# Substitutions in a minibinder against an Lrp/AsnC family regulator

The starting design is a helical minibinder of 86 residues. Its target is a leucine-responsive transcriptional regulator of the Lrp/AsnC family from Alphaproteobacteria, or possibly one domain of it.

Target: MLVKGGFSAHRHYMDAFDAKILEAVQQNARLTAEALSETVGLSADACRKRLAKLRASGVIEAEIAIVRPEKVGRGLMLIVEVSLQNERKVDLDRFKQRMSEAPEVMQCYYVTGNSDFVLILSVRDMADYDAFSRRYFFEEDNVVRFRTSAVMDRVKVGFSVPVTLV

Starting design: SLIEKIEKILEKKIAEWEKDYEENGGGEAYDEKIQEYKNLLEVLALLKKASAEEIKEYFNKNHKLFFSGMNQVSKEESKAFHELFA

All structures and changes in binding described here come from computation, not experiment.

The binder lies across the target's helices and strands. Binder N60, on helix 3, and H63, F66 and F67, on helix 4, gather around target M126, while binder N71 reaches from a loop to target R147 and T148. Along binder helix 5, K75, K79 and H82 meet target F138, E83 forms a salt bridge with target R134, and F85 rests on target M126 and A127.

## Mutant 1

Problem: Binder F67 packs against target L78, M126, Y129, T148 and A150, while binder A86 grazes target D130 and R134. What do F67Y and A86S do together?

Solution: The predicted effect is strongly negative, and the mutant has no reliable pose. Tyrosine may push a hydroxyl into a largely nonpolar pocket, but the two substitutions cannot be judged separately.

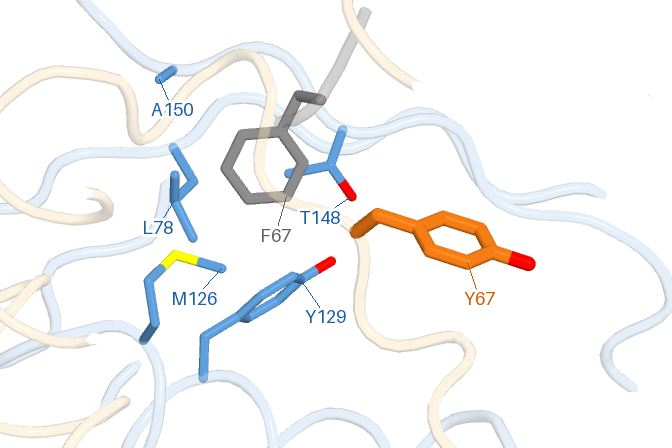
F67Y overlaid on the earlier design's pose beside target L78, M126 and Y129, with the old side chain gray, the new one orange and target residues blue. Dashes in these pictures mark polar contacts in a single prediction; only those that persist from model to model count as bonds in the text.

## Mutant 2

Problem: Binder F59 has no stable target contact. Binder H82 lies against target Y129, D130 and F138 and hydrogen-bonds to D130. How does F59D with H82Y fare?

Solution: The pair is predicted to be very harmful, leaving the binder's placement uncertain. Tyrosine may be too long to keep the hydrogen bond, or aspartate may put a charge in nonpolar surroundings. Either could be responsible.

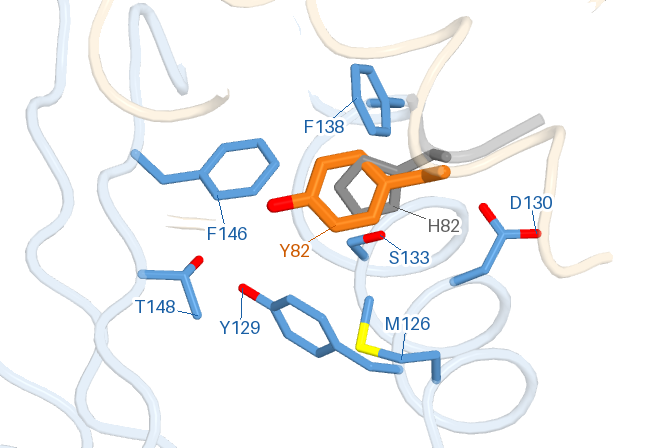
H82Y with target Y129, D130, S133 and F138.

## Mutant 3

Problem: Binder S78, on helix 5, just brushes target F138. What follows from S78M?

Solution: By the model, this mutant is much less likely to bind, and no dependable pose emerges. Methionine often suits aromatic neighbours, but here there is probably too little room for it.

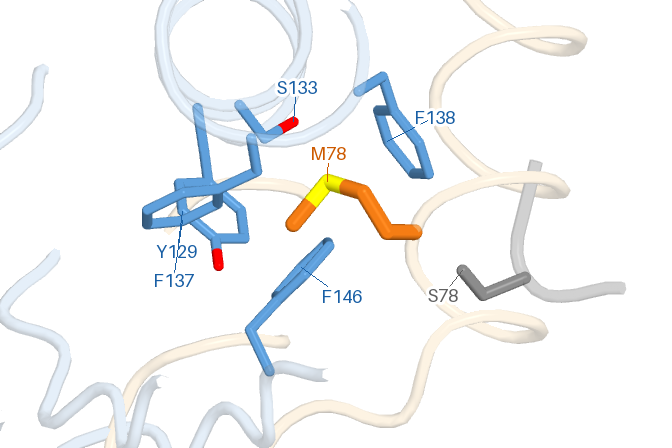
S78M overlaid on the earlier design's pose, near target Y129, F137, F138 and F146.

## Mutant 4

Problem: Binder H63, early in helix 4, touches target L76, M126 and A150. What is the effect of H63P?

Solution: The predicted effect is positive, and H63P is carried forward in the best design so far. Proline keeps the contacts with target L76 and A150 but leaves M126, and binder M70 now meets target Y129. Its nonpolar ring plausibly suits this patch, and its rigid backbone is often well accepted at the start of a helix.

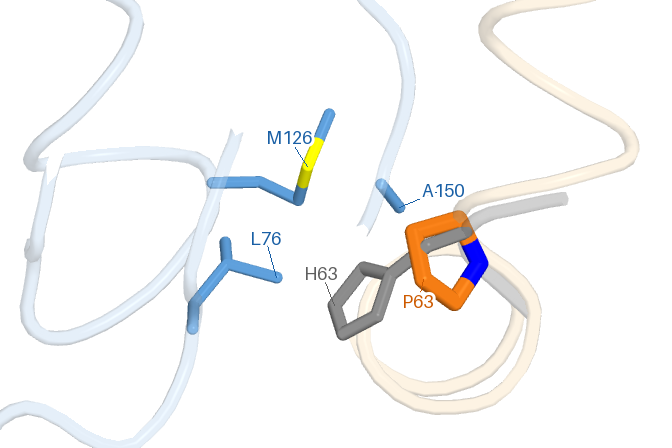
H63P with target L76, M126 and A150.

## Mutant 5

Problem: In the best design so far, binder S78 lightly touches target F138 and F146. How does S78T compare?

Solution: It is predicted to be harmful. Threonine sits more firmly against both rings, but binder M70 leaves target Y129. Binder N71 trades its packing on target R147 and its bond to the T148 backbone for a hydrogen bond to R147. As with methionine, the extra bulk may crowd the site, and threonine is also poorly suited to helices.

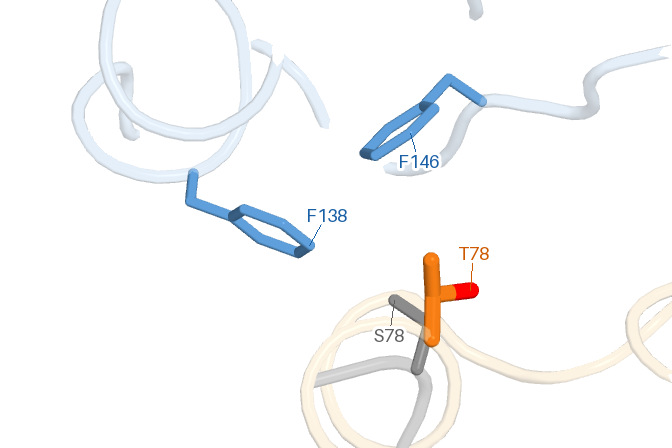
S78T with target F138 and F146.

## Mutant 6

Problem: Binder F59 now grazes target M126, and binder S78 brushes target F138 and F146. What happens with F59L plus S78M?

Solution: The predicted effect is sharply negative, with no trustworthy pose. S78M does similar damage alone in mutant 3, so crowding at position 78 is the likelier cause.

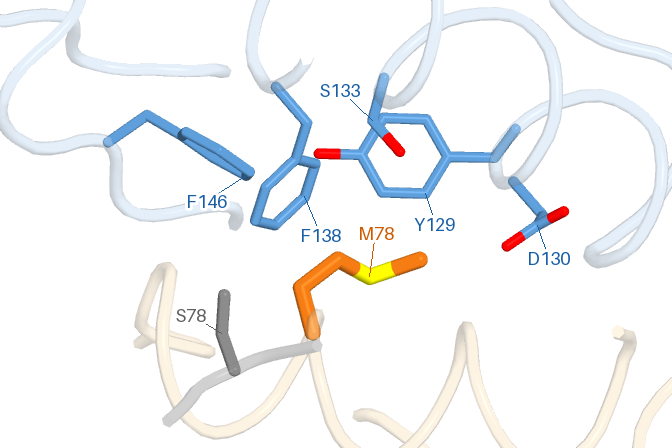
S78M with target Y129, S133, F138 and F146.

## Mutant 7

Problem: Binder E36, on helix 2, makes no lasting contact with the target. Does E36G matter?

Solution: This mutant is less likely to bind, by the model. Glycine does not reach the target either, yet binder M70 loses target Y129, and binder N71 loses target R147 and the T148 backbone. Glycine may loosen the helix and so disturb the fold behind the interface.

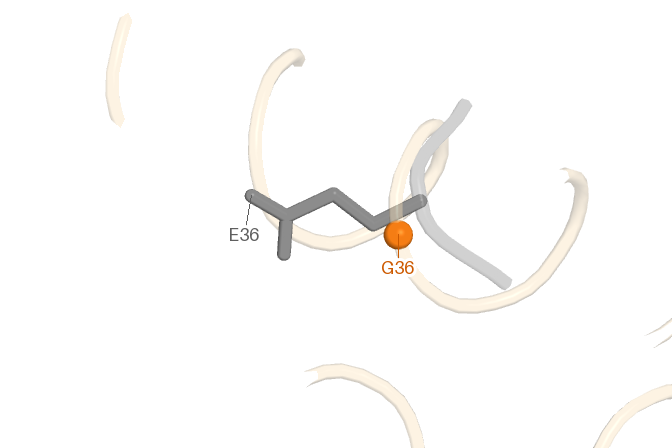
E36G, with no target residue near enough to draw.

## Mutant 8

Problem: Binder Y30, also on helix 2, has no regular contact with the target. What does Y30E do?

Solution: The substitution is predicted to be harmless but brings no gain, so it is not kept. Glutamate also stays clear of the target, which probably explains why the new charge matters so little.

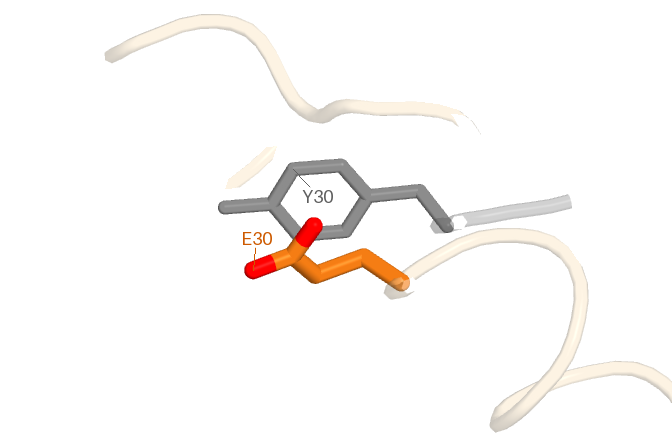
Y30E, with no target residue close by.

## Mutant 9

Problem: Binder N60 rests against target M126 and hydrogen-bonds to its backbone. What comes of N60L?

Solution: By the model, binding becomes far less likely, and the binder finds no convincing pose. Leucine is similar in size but has no amide. It would leave the target's backbone without this partner, which suggests that the hydrogen bond helps position the binder.

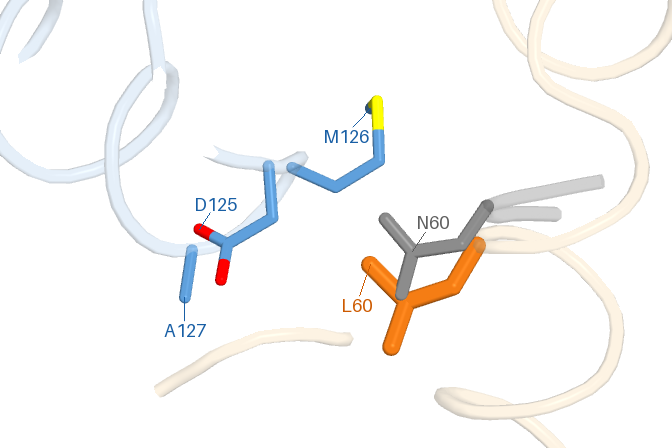
N60L with target D125, M126 and A127.

## Mutant 10

Problem: The ring of binder F67 sits among target L78, M126, Y129, T148 and A150. How does F67A fare?

Solution: It is predicted to be very harmful. Alanine only skims target T148 and A150. Binder M70 loses target Y129, although binder K75 gains a contact with target F146. Removing the ring probably leaves a hollow in the nonpolar core of the interface.

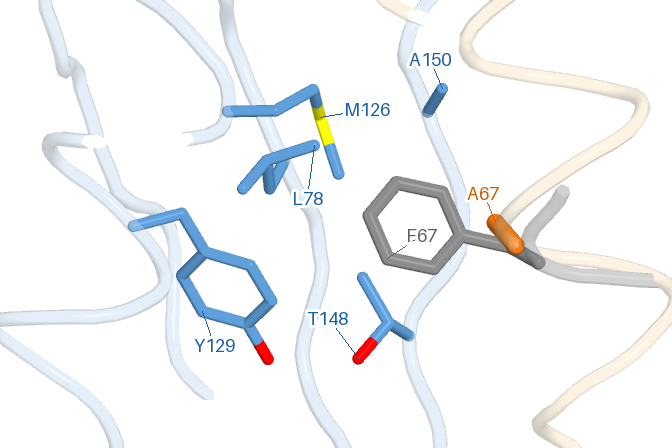
F67A with target L78, M126, Y129, T148 and A150.

## Mutant 11

Problem: On binder helix 3, A52 has no stable target contact and F59 brushes target M126. What do A52K and F59L do together?

Solution: The predicted effect is about neutral, and neither is kept. Lysine stays off the target, leucine still only brushes M126, and binder P63 loses target L76. Leucine seems tolerable in this combination, which supports blaming S78M in mutant 6.

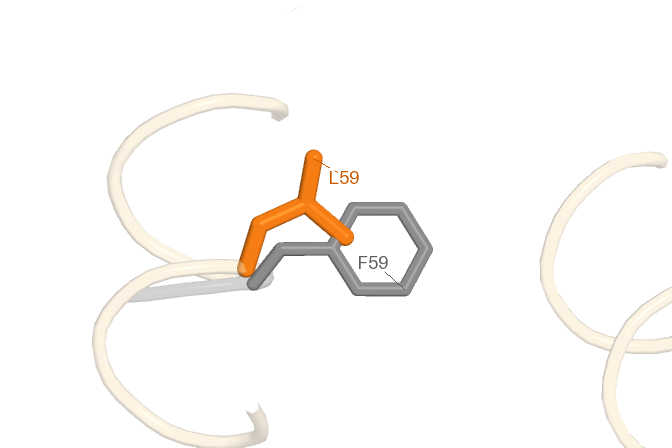
F59L, with no target residue near enough to draw.

## Mutant 12

Problem: Binder K75 hydrogen-bonds to the backbone of target F137, E140 and V143 and lies along target F138 and V144. What is the effect of K75Q?

Solution: The predicted effect is negative. Glutamine gives up those contacts and settles on target F146, while binder H82 gains a hydrogen bond to target S133. Lysine's long reach and charged tip probably suit the cluster of backbone carbonyls in a way that a shorter, neutral amide cannot match.

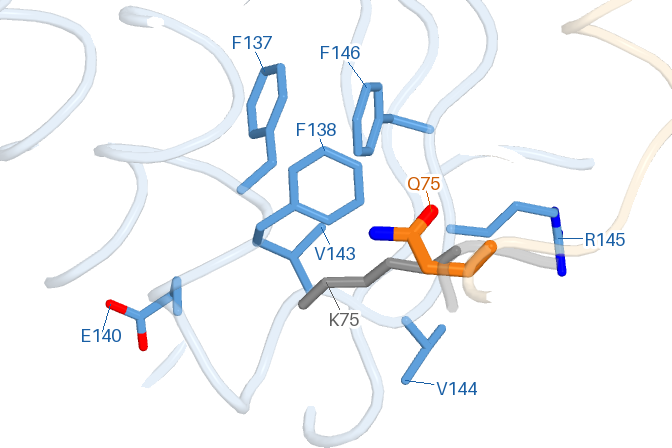
K75Q with target F137, F138, E140, V143 and F146.

## Mutant 13

Problem: Binder K33 and N39, on helix 2, have no lasting target contacts. How does K33Q with N39D compare?

Solution: The pair is predicted to be helpful, and both substitutions join H63P in the best design so far. Neither new residue holds a target contact. Binder N71 gains a hydrogen bond to target R147 but loses its packing there and its bond to the T148 backbone, and binder M70 leaves target Y129.

The same shifts accompany a harmful prediction in mutant 5, so they do not explain the gain. The binder's more negative charge may contribute, but neither substitution can be credited alone.

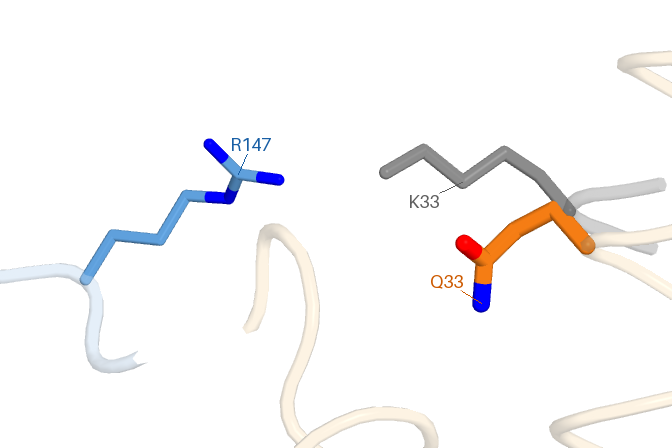
K33Q with target R147.

## Mutant 14

Problem: Binder F66, on helix 4, leans on target M126. What follows from F66Y?

Solution: The model makes this mutant less likely to bind. Tyrosine still packs against M126, so the contacts offer no explanation. Its hydroxyl may be awkward in nonpolar surroundings.

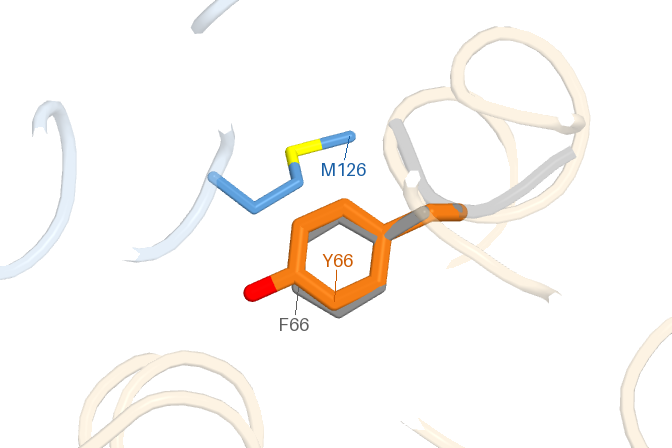
F66Y with target M126.

## Mutant 15

Problem: Target M126 is touched lightly by binder F59 and more firmly by binder F66. What happens when F59L accompanies F66Y?

Solution: The predicted effect is strongly negative. Both contacts persist, and binder H82 even adds a hydrogen bond to target S133 and packing on F146, so the contacts do not account for the drop. It exceeds that of F66Y alone, suggesting that leucine is less well tolerated alongside the tyrosine.

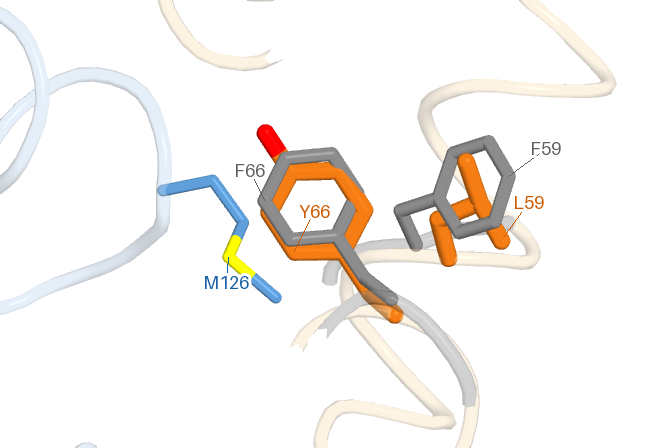
F66Y and F59L with target M126.

## Mutant 16

Problem: Binder F59 makes only glancing contact with target M126. What does F59I do?

Solution: This mutant is more likely to bind, by the model, and becomes the best design so far. Isoleucine packs properly against M126, binder F66 loses its contact there, and binder F85 gains target Y129. Since leucine only grazes M126, the benefit probably comes from isoleucine's shape, which branches close to the backbone.

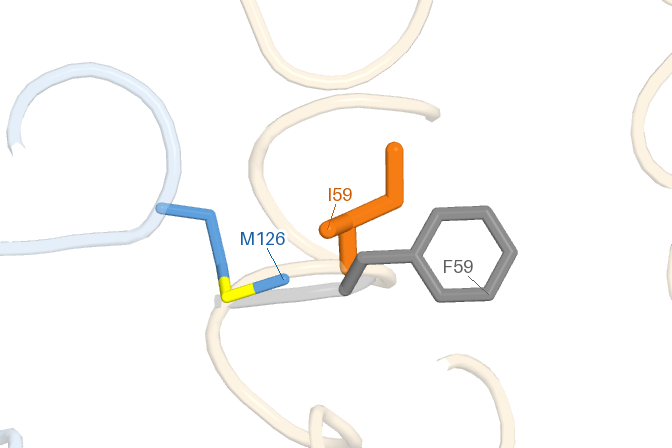
F59I with target M126.

## Mutant 17

Problem: Binder F66 now has no stable target contact, and binder S78 still brushes target F138 and F146. How does F66Y with S78M fare?

Solution: The combination is predicted to be very harmful and yields no reliable pose. Each substitution is unfavorable alone in an earlier design, S78M more so, making crowding at position 78 the likely main cause.

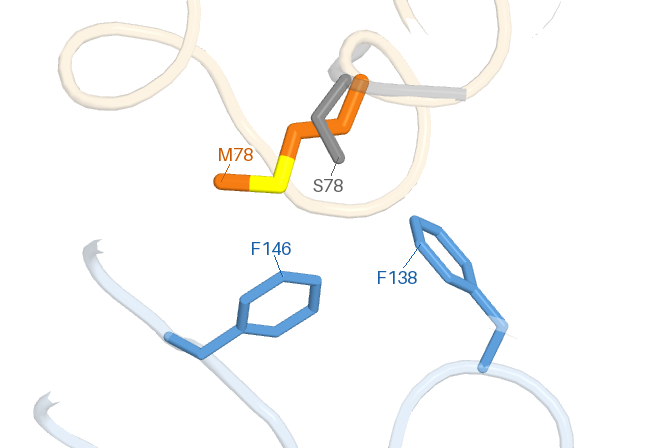
S78M with target F138 and F146.

## The final design

The best design overall is mutant 16, which carries K33Q, N39D, F59I and H63P. By the model, it is far more likely to bind than the starting design, and its interface is predicted with confidence.

Final design: SLIEKIEKILEKKIAEWEKDYEENGGGEAYDEQIQEYKDLLEVLALLKKASAEEIKEYINKNPKLFFSGMNQVSKEESKAFHELFA

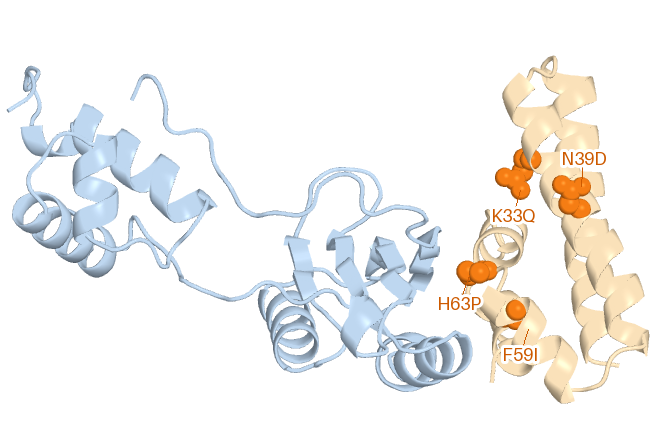
The whole final complex, with the target pale blue, the binder pale orange and the side chains that differ from the start as orange spheres.

## What this target wants from a binder

The predictions favor close nonpolar packing around target M126 and the neighbouring strands. Phenylalanine at binder position 67 fills the pocket lined by target L78, M126, Y129, T148 and A150. Isoleucine at 59 fits against target M126, and proline at 63 against target L76 and A150. Binder F85 on target M126 and Y129, K79 on target F138, and K64 on target M152 extend the interface, though none is tested by substitution.

They also favor polar side chains that reach the target's backbone: asparagine at binder position 60 for target M126, and lysine at 75 for target F137, E140 and V143. Binder H82 combines aromatic packing with a hydrogen bond to target D130, although it is never changed alone. Binder position 78, facing target F138 and F146, does best as a small serine.

The predictions argue against enlarging binder position 78, shrinking 67, removing the amide at 60 or the charge at 75, and placing tyrosine at 66. Away from the interface, they disfavor glycine at binder position 36 and favor Q33 and D39 as a pair.